Variants of an antibody Fv against an eL8/eL30/eS12/Gadd45 domain protein

Target, a ribosomal protein eL8/eL30/eS12/Gadd45 domain-containing protein: MLSEEIQSAVKGKNAVIGYKESVKFIKLSSPKLIVVANNIQQEKREEIEQNAKLSKSGFEIFEGTSRELGTFCGVPYPVSVLVVKG

Starting Fv: VH: QVQLQQSGPRLVRPSQTLSLTCAISGDSVTSDYIAWSWIRQSPSRGLEWLGRTMYLESWINDYAVSVKSRITVNPDTSRNQFTLQLNSVTPEDTALYYCARVQLIPGTGDEIFDYWGQGTLVTVSS VL: QSALTQPASVSGSPGQSITISCTGTSSNVGLIKYVSWYQQHPDKAPKVLLYEVSKRPSGVSSRFSGSKSGNTASLTISGLQAEDQADYHCSSALSSSTLVFGGGTKLTVL

This is the structural model for those sequences.
């Protein structure tokens, strides 16, 4: 399940958490999976999804808002994008 | 060098609104992964976090449950400052009020209150 | 009442080591992941000593160390000095929107 994959990556320090950090990682690497919150701005979502296609990375939408995703990841801020490394 | 300078009245009457301002130099109120917080201190309650504002893709506010119905923290980008408004005060709101910069470490769950204002003792009394 | 419990006071003699505890309540067991520690001298704002349980910011003496076991974090001050006499506060984020401070511990250097 997506939620289990996210938590495994966070516990294993194999996740990049946060919009700016994730976008930087996507541009410099080929991540295994890119996850976006369900309330991400449409234009940001489209850009991220296009980058996922170019890097042949998985792309998934988290069933929750950026605040819910942040809490799910154990950080004290909303998370609109995160990355599972490879 | 980051400095936080507080201003505002030191005496407020019950039922009125307590308003304080924190001016920021050496940093920006919109800095990434930086939250701007208000904390108060009294002998009976010690340090009590009240709330914060931060800019991360948009403005985000978080408030302590104990004051959530009465508190507002507002940023002001043009003056590079943030304010505290606490409505309907009672003598129990008498405290030493601090503003502070909070560094949120990306990718972790920790917060660091690394720069504090000088403190403002606010007395709520008739 | 604070969600983080500290002893009201501790004391020690110069050169000794002392430990200050910070314990979450039964209702917040498992919520405390990271603890920070702050030193506060009289009439001064608090100053960060440790974050992420045991990490020291630049300029903080290695005499200050931290640990965490279960729901209890500890600040240890080794080689106690007169200037260590101060109040010490722990803090933790209990959720994405909730931060708490401990009640504080007054350290007296004898």
């Amino acid at each position: 399940m997506l939620s289990e994959e996210i938590q495994s990556a966070v516990k294993g320090k194999n996740a990049v958490i946060g919009y700016k950090e994730s976008v930087k990682f996507i541009k410099l690497s080929s991540p295994k999976l890119i996850v976006v919150a369900n309330n991400i701005q449409q234009e940001k979502r489209e850009e991220i999804e296009q980058n996922a296609k170019l890097s042949k990375s998985g792309f998934e939408i988290f069933e929750g808002t950026s605040r819910e995703l942040g809490t799910f990841c154990g950080v004290p801020y909303p998370v609109s994008v995160l990355v599972v490394k490879g | 060098q980051v400095q936080l300078q507080q201003s505002g009245p030191r005496l407020v009457r019950p039922s009125q609104t307590l308003s304080l301002t924190c001016a920021i130099s050496g940093d920006s109120v919109t800095s990434d992964y930086i939250a701007w917080s208000w904390i108060r201190q009294s002998p009976s309650r010690g340090l009590e976090w009240l709330g914060r504002t931060m800019y991360l893709e948009s403005w985000i506010n978080d408030y302590a449950v104990s004051v959530k119905s009465r508190i507002t923290v507002n940023p002001d980008t043009s003056r590079n400052q943030f304010t505290l408004q606490l409505n309907s005060v009672t003598p129990e709101d008498t405290a030493l009020y601090y503003c502070a910069r909070v560094q949120l470490i990306p990718g972790t769950g920790d917060e660091i209150f690394d720069y504090w204002g000088q403190g403002t003792l606010v007395t709520v009394s008739s | 009442q604070s969600a983080l419990t500290q002893p009201a006071s501790v004391s020690g003699s110069p050169g000794q080591s002392i430990t200050i505890s910070c314990t979450g309540t039964s209702s917040n067991v498992g919520l405390i992941k990271y603890v920070s520690w702050y030193q506060q001298h009289p009439d001064k704002a608090p100053k960060v000593l440790l974050y992420e349980v045991s990490k020291r910011p630049s300029g903080v003496s290695s005499r200050f160390s931290g640990s965490k076991s279960g729901n209890t974090a500890s600040l240890t001050i080794s080689g106690l000095q007169a200037e260590d006499q101060a109040d010490y506060h722990c803090s933790s984020a209990l959720s994405s929107s909730t931060l708490v401070f401990g009640g504080g511990t007054k350290l007296t250097v004898l």

The site centered on a target loop running from Gly74 to Pro78, flanked by helices bearing Tyr19, Lys20, Glu21, Lys44, Arg67 and Thr71. VH supplied most of the starting interface, setting nonpolar side chains against the loop's Pro76, Tyr77 and Pro78 and acidic ones against the surrounding positive charges. All structures were predicted, and each mutation's effect was inferred from those predictions rather than measured. Binder residues are marked VH or VL and numbered sequentially along each chain.

Design 1 changed VH leucine 56 to glycine and VH leucine 104 to tyrosine, and ranked far lower than the starting Fv, the initial reference. Both leucines had rested against target Tyr77, with VH Leu104 also covering target Pro76. The variant could not be placed reliably. Lost packing in CDR-H2 or crowding in CDR-H3 could have been responsible.

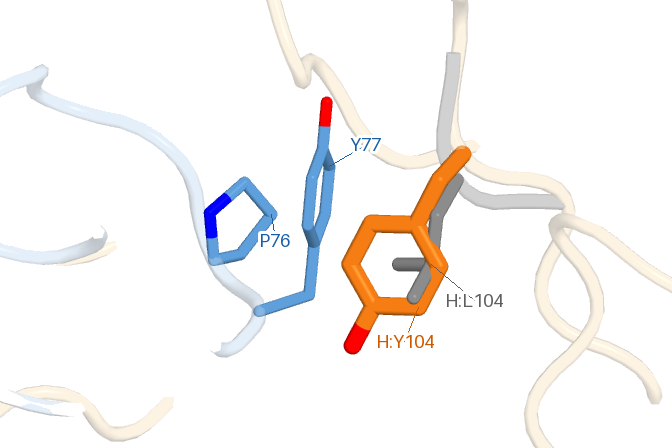
VH leucine 104 to tyrosine, overlaid on the reference pose, with the old side chain gray, the new one orange, and target Pro76 and Tyr77 blue. Throughout, dashed lines are the polar contacts of just the one model drawn; only those that persist from model to model count as bonds in the text.

Design 2, VH tyrosine 33 to threonine with VH glycine 107 to arginine, was expected to be a far weaker binder. In CDR-H1, VH Tyr33 had hydrogen-bonded to target Glu21 and leaned on target Tyr77, which also bonded to the VH Gly107 backbone. No dependable pose emerged. Threonine may have been too short, or arginine too bulky.

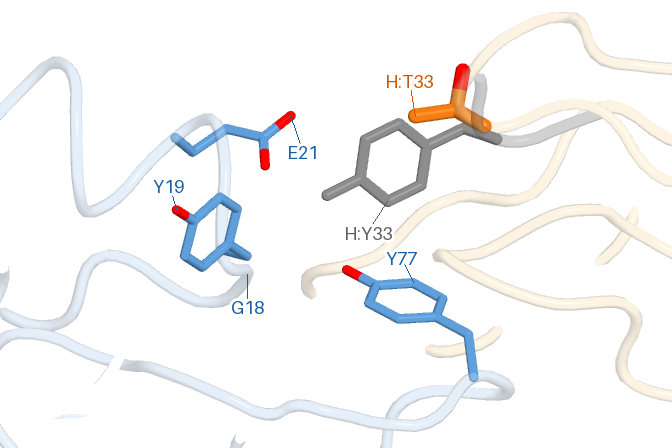
VH tyrosine 33 to threonine, overlaid on the reference pose beside target Gly18, Tyr19, Glu21 and Tyr77.

In design 3, VH glutamate 57 to alanine was computed to be highly unfavorable. This CDR-H2 glutamate had lain against target Tyr19, formed a salt bridge with target Lys44 and hydrogen-bonded to target Ser80. The new pose was uncertain, but a methyl group could replace neither polar interaction, which probably explained the drop.

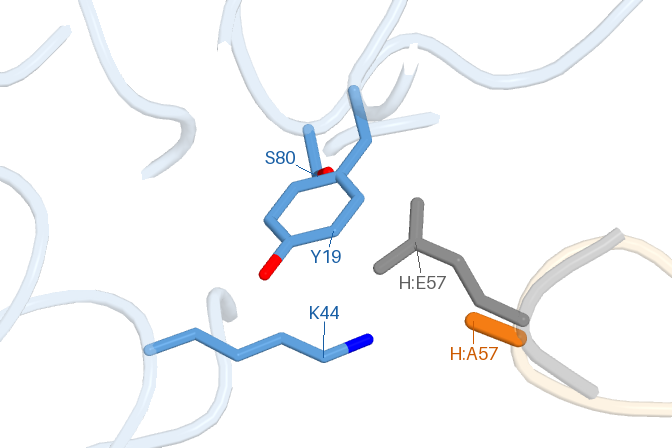
VH glutamate 57 to alanine, overlaid on the reference pose beside target Tyr19, Lys44 and Ser80.

Design 4 changed VL serine 95 to asparagine and ranked higher, becoming the reference. The CDR-L3 serine had made no consistent contact, whereas the longer asparagine reached target Thr71. Next door, VL Ser96 gained a backbone-to-backbone hydrogen bond with target Tyr77, suggesting that the loop sat more snugly.

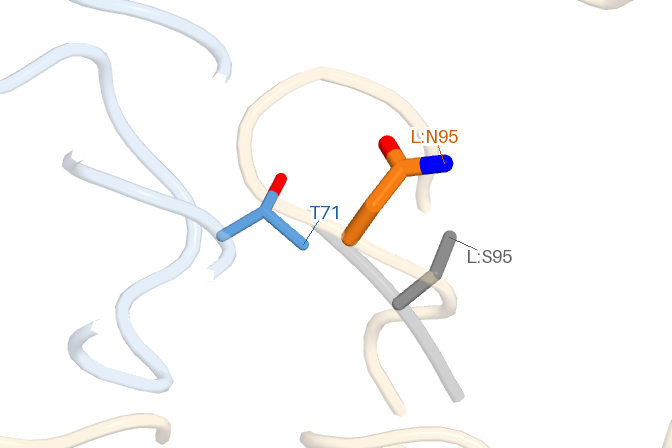
VL serine 95 to asparagine, with target Thr71.

Design 5 combined VH tyrosine 33 to lysine with VH glutamate 57 to valine and was predicted to destabilize the complex severely. Gone were the ring that met target Glu21 and Tyr77 and the carboxylate that met target Lys44 and Ser80, and no trustworthy pose remained. Given design 3, losing the glutamate may have been enough.

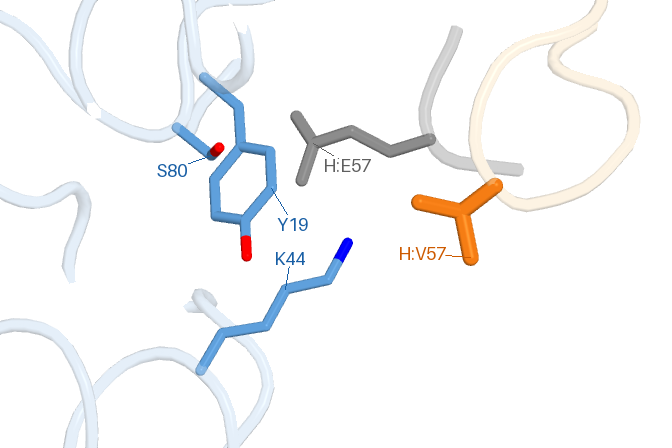
VH glutamate 57 to valine, overlaid on the reference pose beside target Tyr19, Lys44 and Ser80.

VH glycine 107 to tyrosine, design 6, was expected to hurt greatly. The CDR-H3 glycine had brought its backbone close enough to hydrogen-bond with target Tyr77. As with the arginine in design 2, the complex could not be modelled with confidence. A large side chain probably obstructed that close approach.

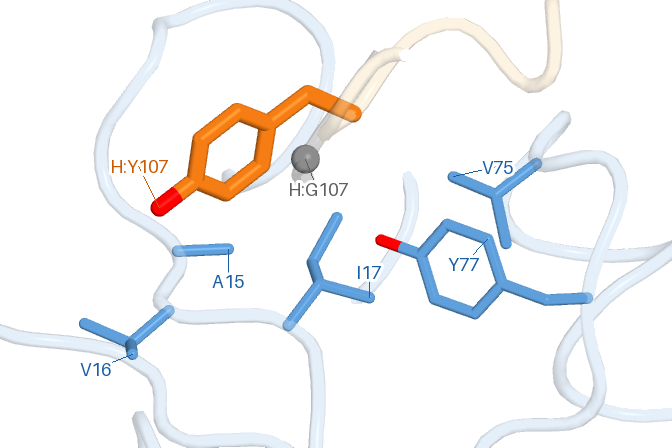
VH glycine 107 to tyrosine, overlaid on the reference pose beside target Ala15, Val16, Ile17, Val75 and Tyr77.

Design 7, VL serine 96 to proline, ranked lower. The serine had nestled among target Arg67, Gly70, Thr71 and Tyr77, hydrogen-bonding through both side chain and backbone. Proline, which lacks a hydroxyl and a backbone NH, instead lay against target Pro76. VH Leu104 lost its packing with that residue and VL Asn95 with target Thr71, so the disruption appeared to spread.

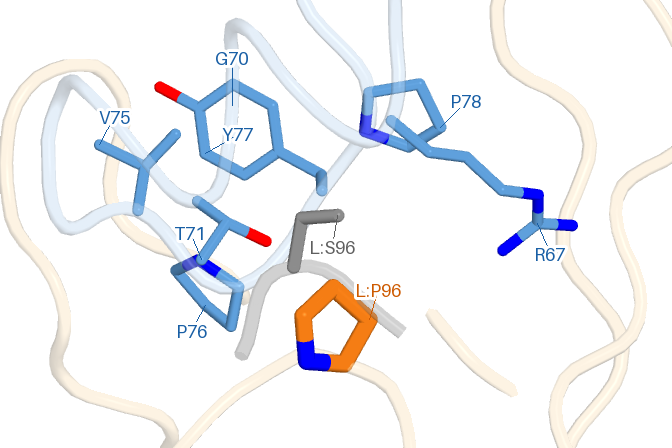
VL serine 96 to proline, with target Arg67, Gly70, Thr71, Val75, Pro76, Tyr77 and Pro78.

Design 8 paired VH glutamate 111 to valine with VL asparagine 95 to tyrosine and ranked about level, so neither was kept. Valine sat against target Pro76, which glutamate had only grazed, but tyrosine traded packing at target Thr71 for glancing contacts. VH Leu104 and VL Ser96 also lost some packing, and VH Arg52 came near the like-charged target Arg67. Gains and losses may have cancelled.

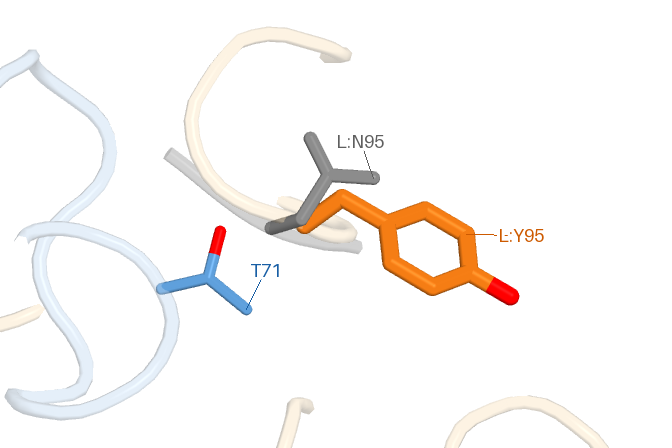
VL asparagine 95 to tyrosine, with target Thr71.

In design 9, VH aspartate 110 to serine was predicted to stabilize the complex and was carried into the reference. Both residues only brushed target Pro76, so the contacts did not explain the gain. Removing a charge beside a nonpolar surface may have lowered the cost of shedding water.

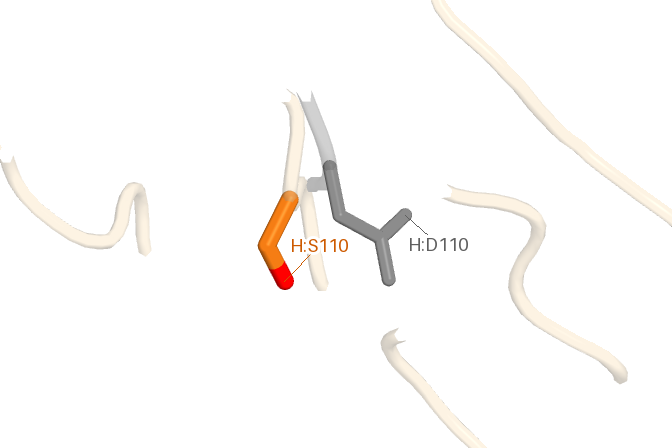
VH aspartate 110 to serine, with no target residue near enough to draw.

Design 10, VH glutamate 111 to alanine with VL glycine 30 to arginine, was expected to be a stronger binder and became the reference. Neither original residue had held a steady contact. Alanine removed another CDR-H3 charge and lightly touched target Pro76. From CDR-L1, arginine reached target Gly74 and hydrogen-bonded to the backbone of target Phe72. This comparison alone could not divide the credit.

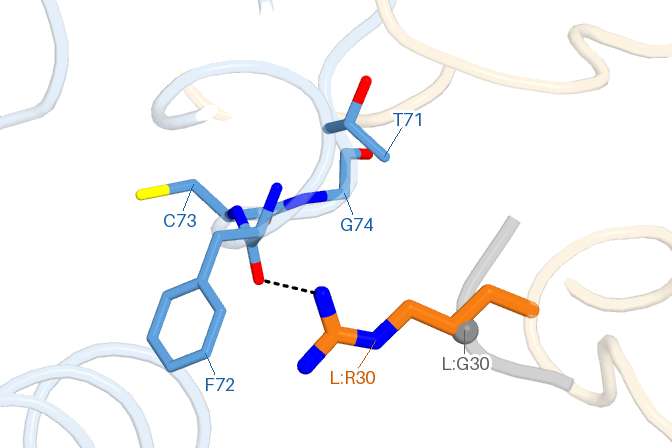
VL glycine 30 to arginine, with target Thr71, Phe72, Cys73 and Gly74.

Design 11 changed VH proline 106 to asparagine, was computed to be neutral and was not retained. Proline had skimmed target Glu21 and Tyr77. Asparagine packed against the former and hydrogen-bonded to the latter and to the target Ile17 backbone. However, VH Leu104 lost its packing with target Pro76, possibly offsetting the new bonds.

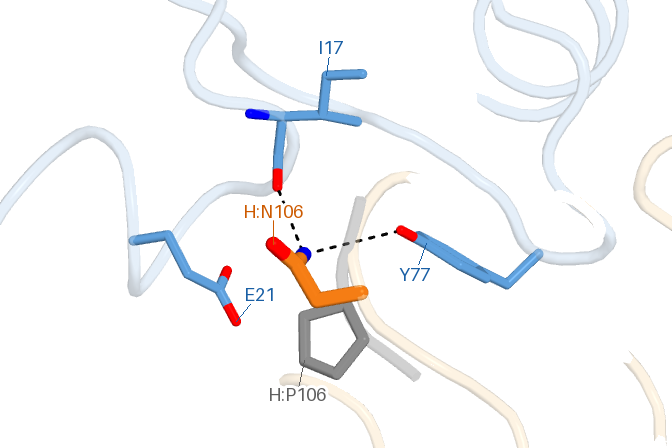
VH proline 106 to asparagine, with target Ile17, Glu21 and Tyr77.

With VH leucine 56 to proline and VH glycine 109 to glutamine, design 12 ranked far lower. Proline exchanged leucine's packing at target Tyr77 for a backbone hydrogen bond to target Lys20. Glutamine pressed against target Gly74 and Pro76, which glycine had only grazed. Although VH Asp32 and VH Met54 gained packing, VH Tyr33 lost its bond to target Glu21 and VH Glu57 its salt bridge to target Lys44. Either mutation could have shifted the interface.

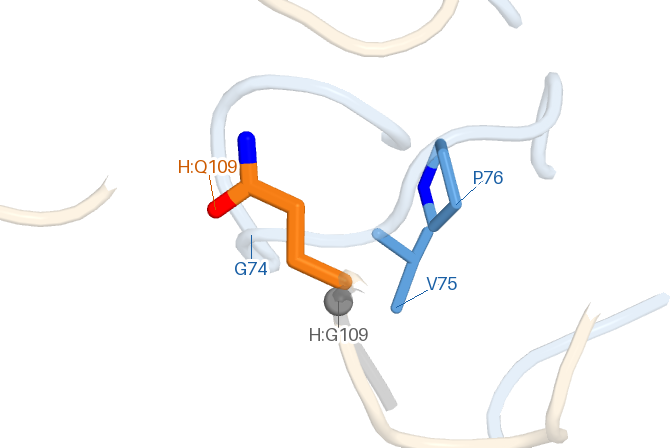
VH glycine 109 to glutamine, with target Gly74, Val75 and Pro76.

Design 13, VH glutamate 57 to histidine, was expected to be a far weaker binder. Its placement was unreliable. Histidine can pack and hydrogen-bond, but offers no negative charge to target Lys44. Together with alanine and valine, it pointed to a need for the carboxylate.

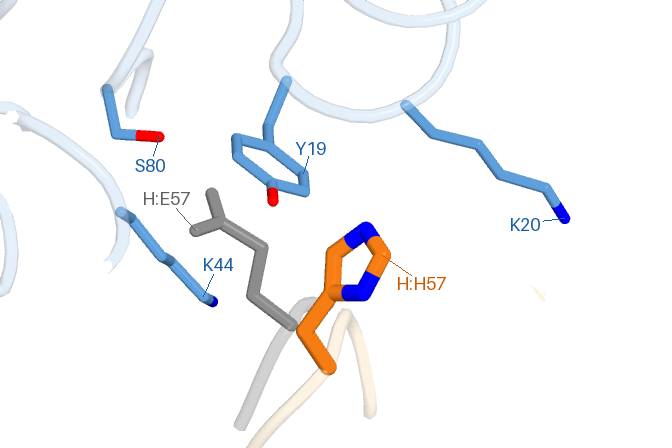
VH glutamate 57 to histidine, overlaid on the reference pose beside target Tyr19, Lys20, Lys44 and Ser80.

Design 14 returned VL arginine 30 to glycine and ranked about the same, leaving arginine in the reference. The contacts with target Phe72 and Gly74 vanished at no evident cost, so the gain in design 10 probably came mainly from VH Ala111. Valine there had brought no gain in design 8, perhaps because of its size or its accompanying mutation.

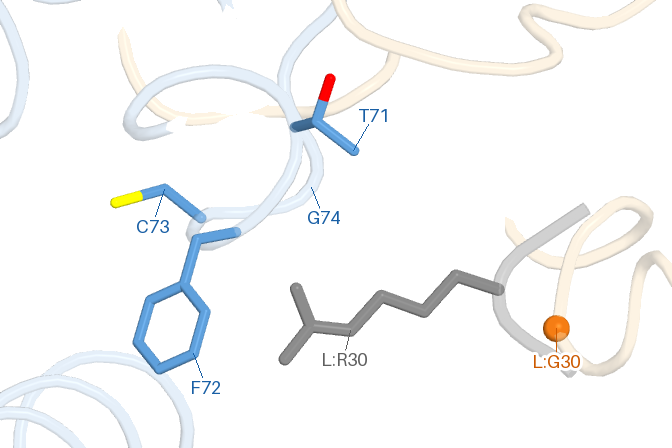
VL arginine 30 to glycine, with target Thr71, Phe72, Cys73 and Gly74.

In design 15, VH glycine 109 to leucine was computed to be strongly unfavorable. Leucine turned faint contacts with target Gly74, Val75 and Pro76 into packing and added a backbone-to-backbone hydrogen bond with target Gly74. These contacts did not explain the drop. CDR-H3 may have needed glycine's backbone freedom, which would also fit the glutamine in design 12.

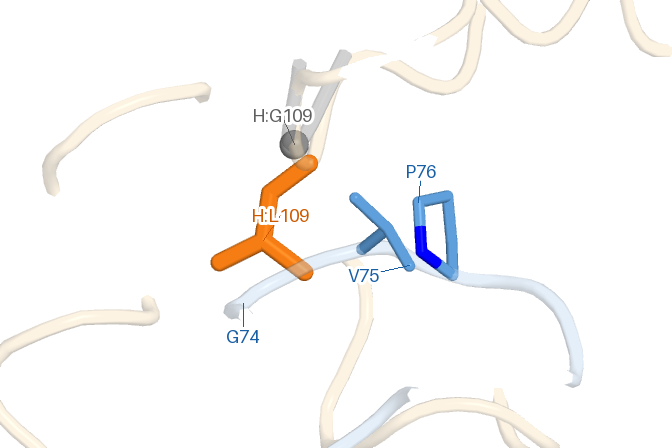
VH glycine 109 to leucine, with target Gly74, Val75 and Pro76.

Design 16 combined VH threonine 108 to tyrosine with VL serine 97 to aspartate and was expected neither to help nor to hurt. Like threonine, tyrosine only skirted target Gly74 through Tyr77. Aspartate made closer contact with target Arg67 than serine had, though without a salt bridge, and VH Met54 met target Tyr77. Both positions seemed tolerant, and neither mutation was kept.

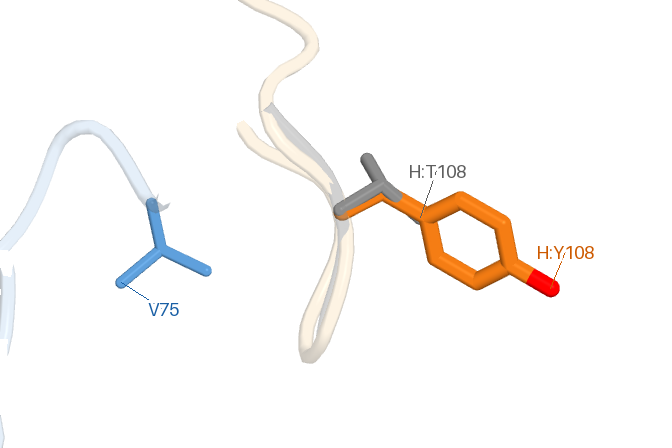
VH threonine 108 to tyrosine, with target Val75.

Design 17, VH isoleucine 60 to glutamine, ranked alongside the reference and did not replace it. Glutamine preserved this CDR-H2 position's packing against target Pro78 and added a hydrogen bond to target Arg67. That bond may simply have replaced one with water.

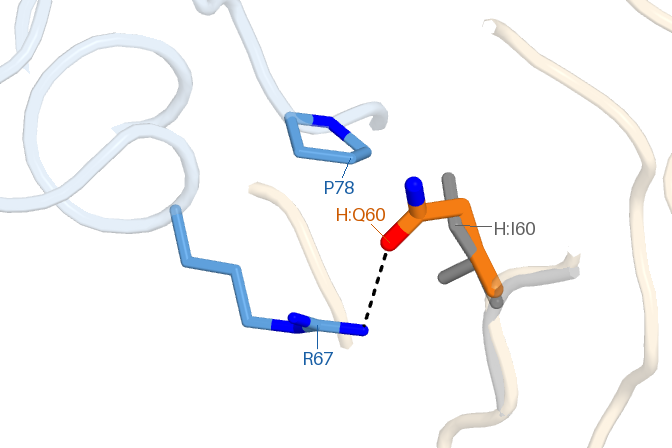
VH isoleucine 60 to glutamine, with target Arg67 and Pro78.

The best overall was design 10, which ranked far higher than the start. It carried VL serine 95 to asparagine, VH aspartate 110 to serine, VH glutamate 111 to alanine and VL glycine 30 to arginine.

Final Fv: VH: QVQLQQSGPRLVRPSQTLSLTCAISGDSVTSDYIAWSWIRQSPSRGLEWLGRTMYLESWINDYAVSVKSRITVNPDTSRNQFTLQLNSVTPEDTALYYCARVQLIPGTGSAIFDYWGQGTLVTVSS VL: QSALTQPASVSGSPGQSITISCTGTSSNVRLIKYVSWYQQHPDKAPKVLLYEVSKRPSGVSSRFSGSKSGNTASLTISGLQAEDQADYHCSSALNSSTLVFGGGTKLTVL

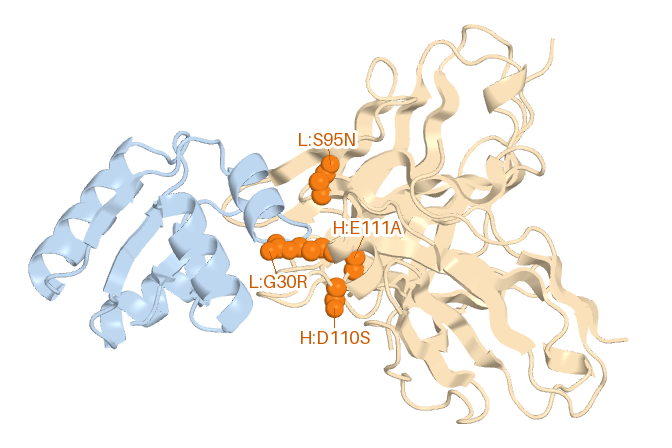
The whole final complex, with the target pale blue, the binder pale orange and side chains that differ from the start as orange spheres.

The predictions favored a binder that surrounded target Pro76, Tyr77 and Pro78 with nonpolar surface and anchored itself with polar bonds on either side. Single mutations supported glutamate at VH 57, facing target Lys44 and Ser80, and glycines at VH 107 and VH 109. In CDR-L3, they favored asparagine at VL 95 and a hydrogen-bonding serine over proline at VL 96, both beside target Thr71. The aromatic VH Tyr33 and aliphatic VH Leu56 and VH Leu104 looked worth keeping around target Tyr77, though each was changed only in a pair. VH Asp32 and VH Asp62 kept their salt bridges to target Lys20 and Arg67, and VH Arg52 its bond to the target Pro76 backbone, but these positions went untested.

Small, uncharged residues were favored over acidic ones at VH 110 and probably VH 111, while VH 60, VH 106, VH 108, VL 30 and VL 97 tolerated the alternatives tried. The predictions argued most strongly against removing the VH 57 carboxylate or putting bulky side chains at VH 107 or VH 109, even where the model showed added contact.